The target is an adhesin biosynthesis transcription regulatory family protein from Enterobacteriaceae: MGNIEPAGNGYKDVFFIPGEMVPGRVNIKYLRLLLLICNVNNPRVCKAMEDVLVYGKSRKQACLDNGITQGYFSMRYQKLQFISQTIMKMYKYITP

The starting design is a 69-residue minibinder: SHLERFIRDFKRFLRIFQNAQARFEELSKMPLTGAERWEYNFLLKAKDGIADQIEFFKRLIRHLEKAAQ

This is the structural model for those sequences.
């Protein structure tokens, strides 16, 4: 059985639960591609997502460090999580 | 249909990556402000991944379109 995996190790690193990104366990190259898909182009938001997903900072600390509200962070974070999980679900229907 | 929805979404992702590649080319040819410098550096770091995704989605869309016929 062949699953189609995206390029690089980052895809394997993000999936302890199918499609869900686990804080501190996400490959930065994968995150950058997701940020492009989700049209996240604010440097402070991008850095906050990196702080949490790649380096494992708490959401509160990342928001404080980057000068964004936790509400705004949560909205973008939920979108990233939704897209990542949707992509993984689609791969299951594409691969034999 | 579900298959048509997948094709539509993947075509949108492909366009996003193609536009990012075109934007990187544009930024490489101009003097950069602070915001444009950040954008350029972001795209530079993502450049190889963008190229890989463009080729991947082109092949995937072609495959899915054949399956939809």
């Amino acid at each position: 059985m062949g699953n189609i995996e995206p390029a690089g190790n980052g895809y394997k690193d993000v999936f302890f639960i199918p499609g869900e990104m686990v804080p501190g366990r996400v490959n930065i190259k994968y995150l950058r591609l997701l940020l492009l898909i989700c049209n996240v182009n604010n440097p402070r938001v991008c850095k906050a997502m990196e702080d949490v997903l790649v380096y494992g900072k708490s959401r509160k600390q990342a928001c404080l460090d980057n000068g964004i509200t936790q509400g705004y962070f949560s909205m973008r974070y939920q979108k990233l999580q939704f897209i990542s999980q949707t992509i993984m679900k689609m791969y299951k229907y594409i691969t034999p | 249909s579900h298959l048509e929805r997948f094709i539509r979404d993947f075509k949108r992702f492909l366009r996003i990556f193609q536009n990012a590649q075109a934007r990187f080319e544009e930024l490489s040819k101009m003097p950069l402000t602070g915001a444009e410098r950040w954008e350029y550096n972001f795209l530079l770091k993502a450049k190889d991944g963008i190229a890989d995704q463009i080729e991947f989605f082109k092949r995937l869309i072609r495959h899915l379109e054949k399956a939809a016929q």

The binder lays two helices across a mostly helical, hydrophobic site. One patch holds target Leu33, Leu36 and Ile37, edged by positively charged Lys29 and Arg32; another holds target Met90, Tyr91, Tyr93 and Ile94. All structures, and the effect of every swap, are computed rather than measured. Each round alters the incumbent, the best design so far.

Problem: What does Phe10Val/Trp38Glu do to the starting binder?

Solution: Computed binding goes down sharply, and no reliable complex emerges. Binder Phe10, in the first helix, had rested on target Met90 and Ile94, and binder Trp38, in the second, on target Asn41, Pro43 and Cys46. Losing either aromatic ring could be responsible.

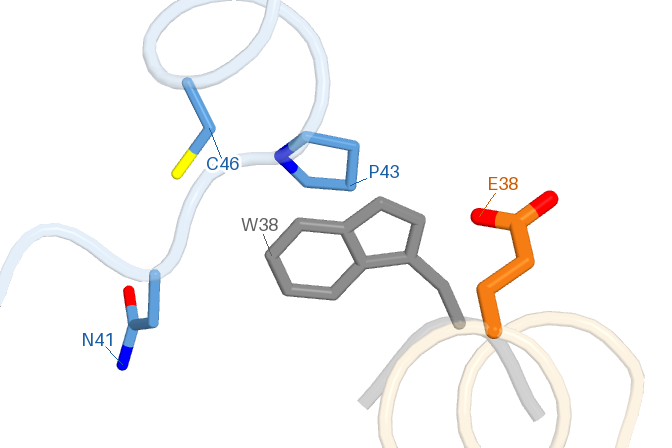
Trp38Glu overlaid on the earlier pose, with the old side chain gray, the new one orange, and target Asn41, Pro43 and Cys46 blue. Throughout, dashed lines are the polar contacts of just the one model drawn; the text follows the consensus of the predictions, so the two can differ.

Problem: How does Gly49Ile/Leu64Met, in the second helix, fare?

Solution: It is expected to be a far weaker binder. The original residues only graze target Leu33 and Ile94, respectively. The variant cannot be placed with confidence, and those slight contacts do not explain the loss.

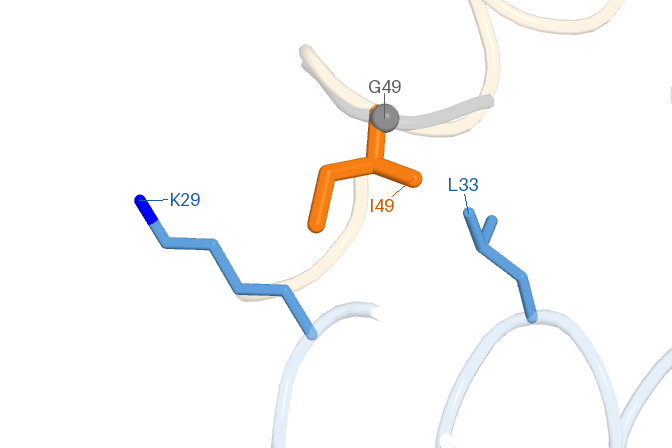
Gly49Ile overlaid on the earlier pose, beside target Lys29 and Leu33.

Problem: What happens with Trp38Glu/Leu60Ile?

Solution: The pair is predicted to be very harmful, leaving the binding arrangement uncertain. Leu60Ile reshapes a side chain that lay against target Ile94. Trp38Glu, which trades a broad ring for a charge, appears in both this loss and the first, so it is the likelier suspect, though untested alone.

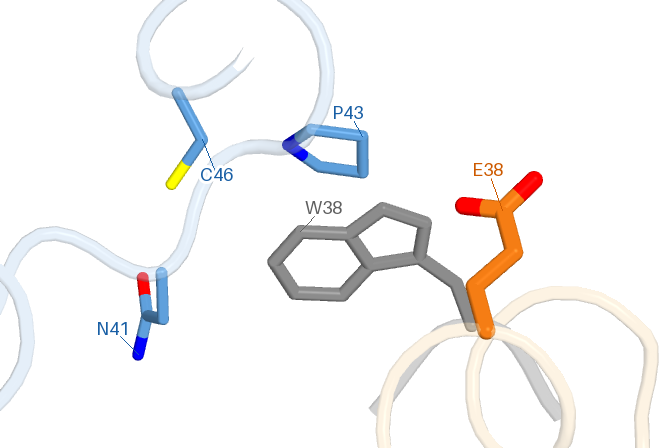
Trp38Glu on the earlier pose, with target Asn41, Pro43 and Cys46.

Problem: How does Gln53Ala/Leu60Phe compare with the start?

Solution: It is predicted to bind far more tightly and becomes the incumbent. Binder Ala53 keeps glutamine's contact with target Leu33, perhaps suiting that greasy neighbor better than a polar amide. Binder Phe60 reaches target Met90 as well as Ile94. In the first helix, Phe13 gains target Ile83 and Ile16 gains target Leu36. This round alone cannot divide the credit.

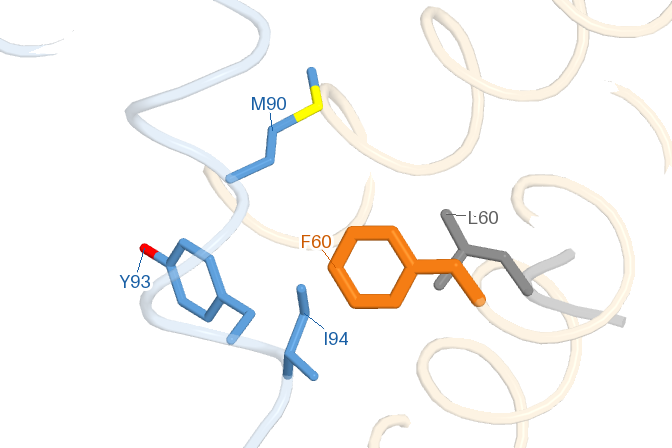
Leu60Phe with target Met90, Tyr93 and Ile94.

Problem: What follows from Phe17Ile/Gly49Phe?

Solution: Computed binding drops steeply, with no trustworthy placement on the target. Binder Phe17 had spanned target Leu33, Leu36 and Ile37. Isoleucine may cover them poorly, or the new ring at binder position 49 may crowd the same patch.

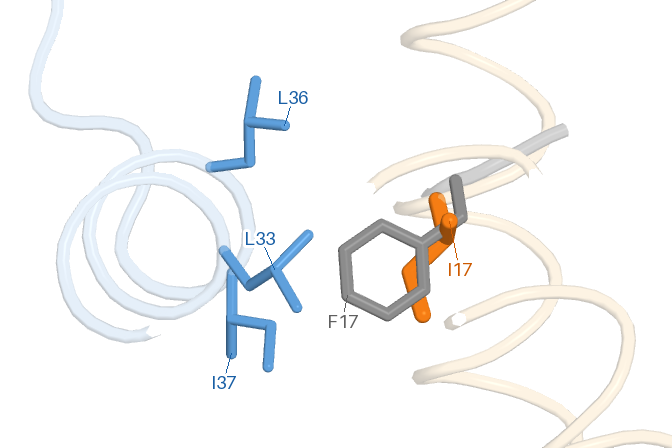
Phe17Ile on the earlier pose, with target Leu33, Leu36 and Ile37.

Problem: What does Phe42Asp do by itself?

Solution: The variant is predicted to bind much more weakly, and its position is unresolved. Binder Phe42, in the second helix, had lain against target Arg32, Leu35 and Leu36. Aspartate could in principle pair with the arginine, but probably leaves the leucines uncovered.

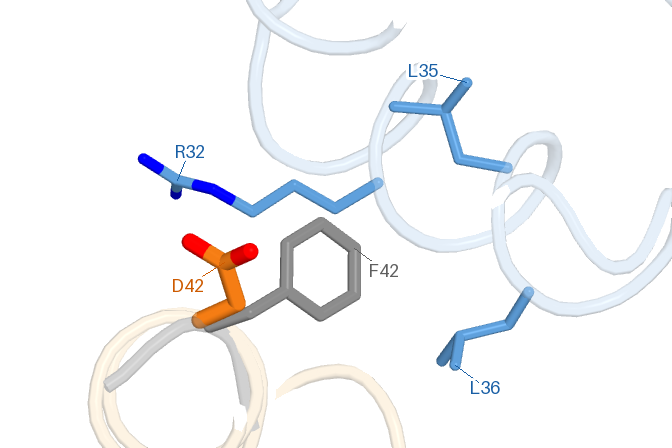
Phe42Asp on the earlier pose, with target Arg32, Leu35 and Leu36.

Problem: And Phe42Met?

Solution: This swap is predicted to be harmful, though less severely. Methionine keeps target Leu36 but loses Arg32 and Leu35. Binder Ile16 and Ala46 also part from target Leu36 and Arg32, respectively. A flexible hydrophobic chain apparently cannot replace the ring's flat face.

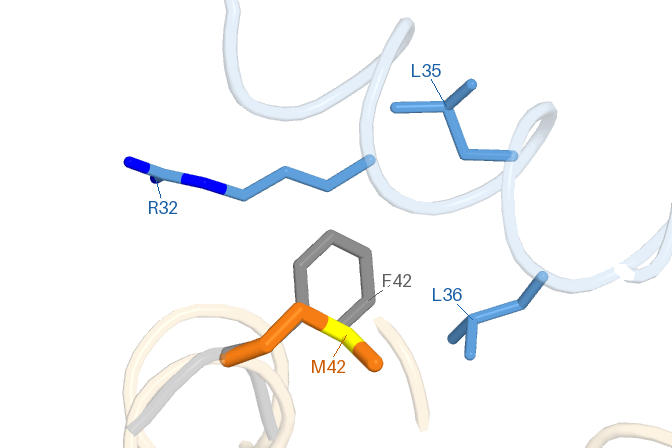
Phe42Met with target Arg32, Leu35 and Leu36.

Problem: How does the binder respond to Ile16Tyr/Phe42Tyr?

Solution: A much weaker binder is expected, with no dependable model of the complex. Binder Ile16 had touched target Leu36 and Ile37, so both swaps bring a hydroxyl and extra bulk to the leucine patch. Burying a hydroxyl without a partner is costly, which might count against either tyrosine.

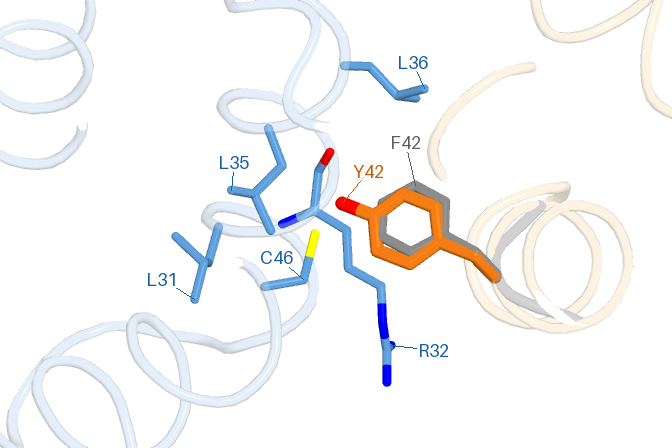
Phe42Tyr on the earlier pose, with target Leu31, Arg32, Leu35, Leu36 and Cys46.

Problem: What comes of Phe13Met/Ala20Gln, in the first helix?

Solution: Computed binding is about unchanged, and the incumbent stays. Binder Met13 retains target Ile37 and Ile83 but loses Ile87, while Gln20 touches target Leu36 as alanine did. Elsewhere, binder Leu43 replaces Ile16 against that leucine, and Ala53 leaves target Leu33. These shifts may be minor or may offset one another.

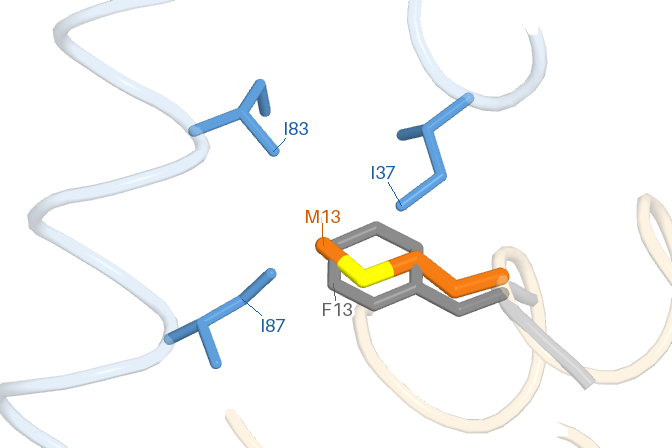
Phe13Met with target Ile37, Ile83 and Ile87.

Problem: What is the effect of Phe6Met/Lys45Asp?

Solution: Computed binding falls a long way, and no convincing complex forms. Binder Phe6 had covered target Met90 and Tyr93. Binder Lys45 had leaned on target Arg32 despite their like charges. Aspartate would remove that repulsion, but losing the long lysine chain or the ring at position 6 may cost more.

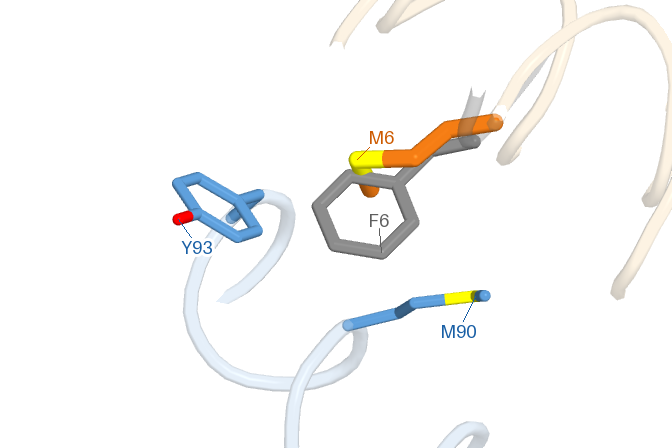
Phe6Met with target Met90 and Tyr93.

Problem: What happens when Phe60Leu restores the starting residue?

Solution: The result is expected to be a stronger binder and becomes the incumbent. Leucine still meets target Met90 and Ile94, and its smaller size may let the helices settle. Binder Phe10 gains target Thr86, and binder Phe56 and Phe57 gain target Ile87, although Phe6 loses target Tyr93. Only Gln53Ala now differs from the start, so that swap accounts for the earlier large gain.

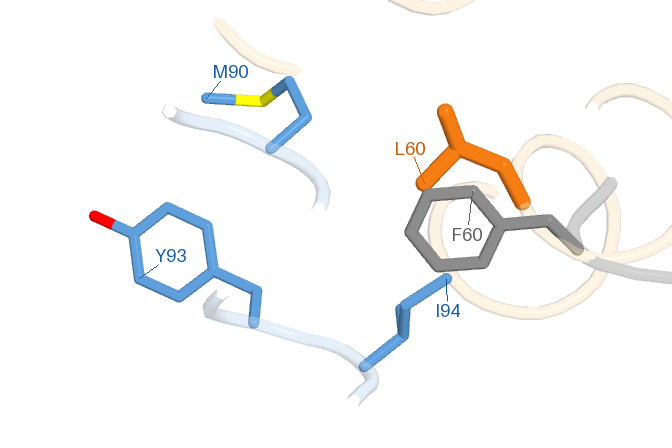
Phe60Leu with target Met90, Tyr93 and Ile94.

Problem: How does Phe17Trp/Phe42Met fare?

Solution: It is predicted to bind far more weakly. Binder Trp17 keeps target Leu33, Leu36 and Ile37 and adds a hydrogen bond to the Leu33 backbone. Yet Met42 again holds only target Leu36, and among other shifts, binder Phe56 loses target Ile87 and Tyr91. Phe42Met was unfavorable alone, and the bulkier tryptophan may add to the cost.

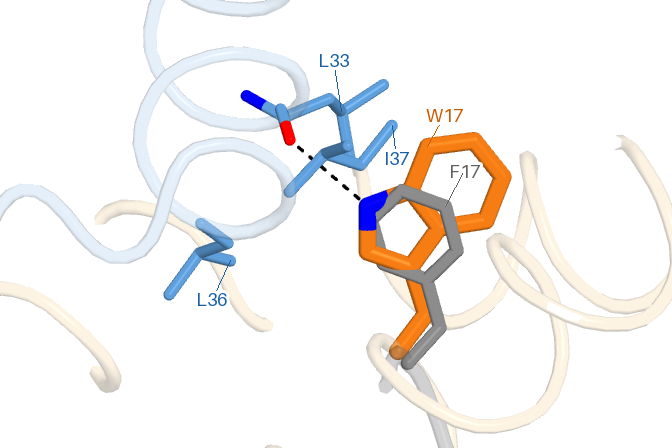
Phe17Trp with target Leu33, Leu36 and Ile37.

Problem: What does Phe6Leu/His63Leu do?

Solution: The pair is predicted to be harmless but no real help, so the incumbent remains. Binder Leu6 keeps target Met90 while giving up Thr86, and Leu63 meets target Ile94 as histidine did. Leucine seems an adequate stand-in at both places.

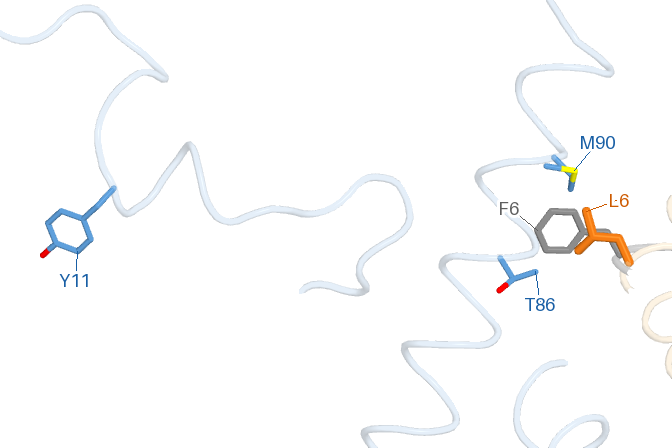
Phe6Leu with target Tyr11, Thr86 and Met90.

Problem: What comes of Phe10Ala/Gly49Asp?

Solution: Computed binding goes up, and both swaps enter the incumbent. Binder Ala10 keeps target Met90 but loses Thr86 and Ile87, while nearby Phe6 gains target Lys89 and Tyr93. Where glycine merely brushed target Leu33, Asp49 lies against it and target Lys29, whose charge may favor an acid over the hydrophobic residues tried earlier. Neither swap is isolated, but position 10 evidently can do without a ring here.

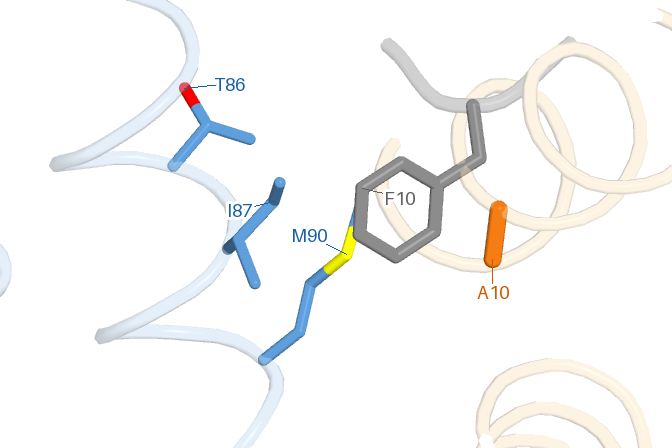
Phe10Ala with target Thr86, Ile87 and Met90.

Problem: What about His63Lys, near the end of the second helix?

Solution: Computed binding holds roughly level, and the swap is not kept. Histidine rested on target Ile94, whereas lysine only skims target Tyr93, suggesting that this edge contact contributes little.

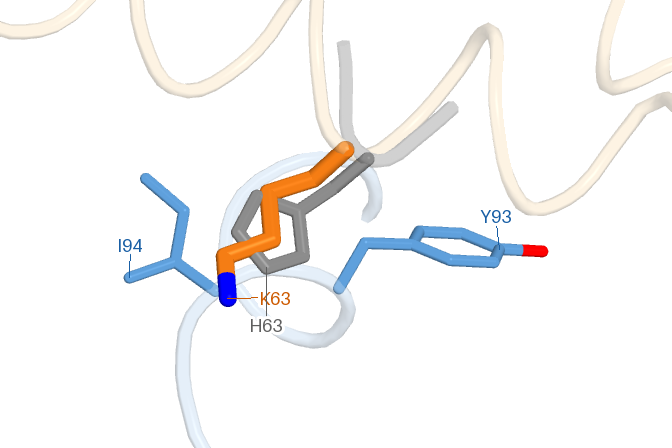
His63Lys with target Tyr93 and Ile94.

Problem: How does Phe56Met compare with the incumbent?

Solution: It is predicted to bind about as tightly, so the incumbent stands. Binder Phe56 touched target Tyr11, Phe15, Ile17, Tyr91 and Ile94, of which methionine keeps Phe15 and Tyr91. New contacts from binder Ala20 to target Leu36 and binder Leu60 to target Tyr91 may compensate.

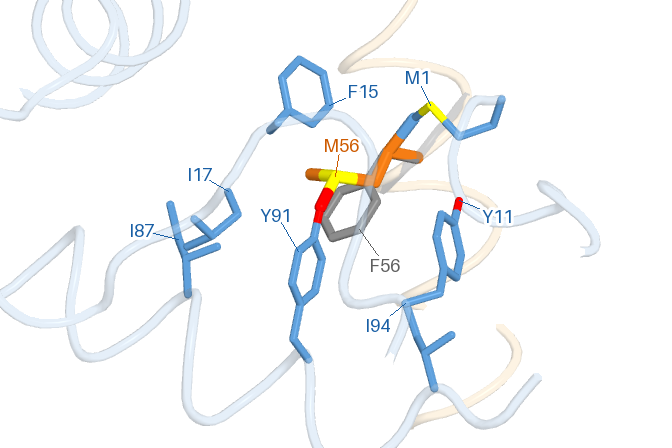
Phe56Met with target residues including Tyr11, Phe15, Ile17, Tyr91 and Ile94.

The best design overall carries Phe10Ala/Gly49Asp/Gln53Ala and is predicted to bind far more tightly than the start, with a confidently modelled interface: SHLERFIRDAKRFLRIFQNAQARFEELSKMPLTGAERWEYNFLLKAKDDIADAIEFFKRLIRHLEKAAQ

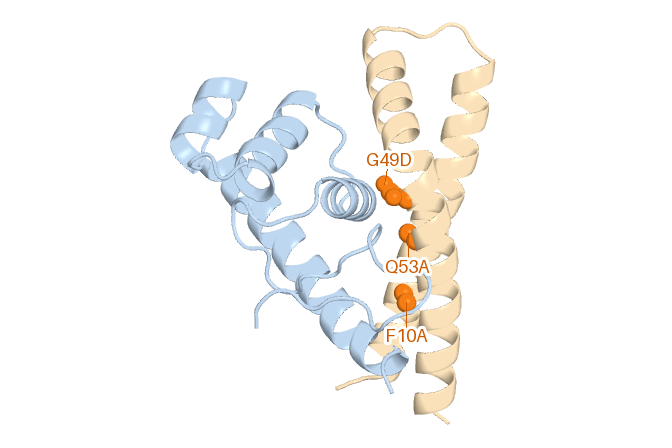
The final complex, with the target pale blue, the binder pale orange, and side chains that differ from the start as orange spheres.

The predictions favor a binder that covers both hydrophobic patches with side chains of fitting size. The clearest preferences are phenylalanine at binder position 42, against target Arg32, Leu35 and Leu36; alanine over glutamine at 53, against target Leu33; and leucine over phenylalanine at 60, against target Met90 and Ile94. Paired swaps suggest, less firmly, keeping binder Trp38 and Phe17, and combining a small residue at 10 with aspartate at 49, near target Lys29. Binder positions 6, 13 and 56 can accept some other hydrophobic side chains, and 63 looks permissive.

The predictions disfavor aspartate or methionine at binder position 42. With blame less certain, they also disfavor glutamate at 38, tyrosines at 16 and 42, bulky hydrophobic residues at 49, and the combination Phe6Met/Lys45Asp.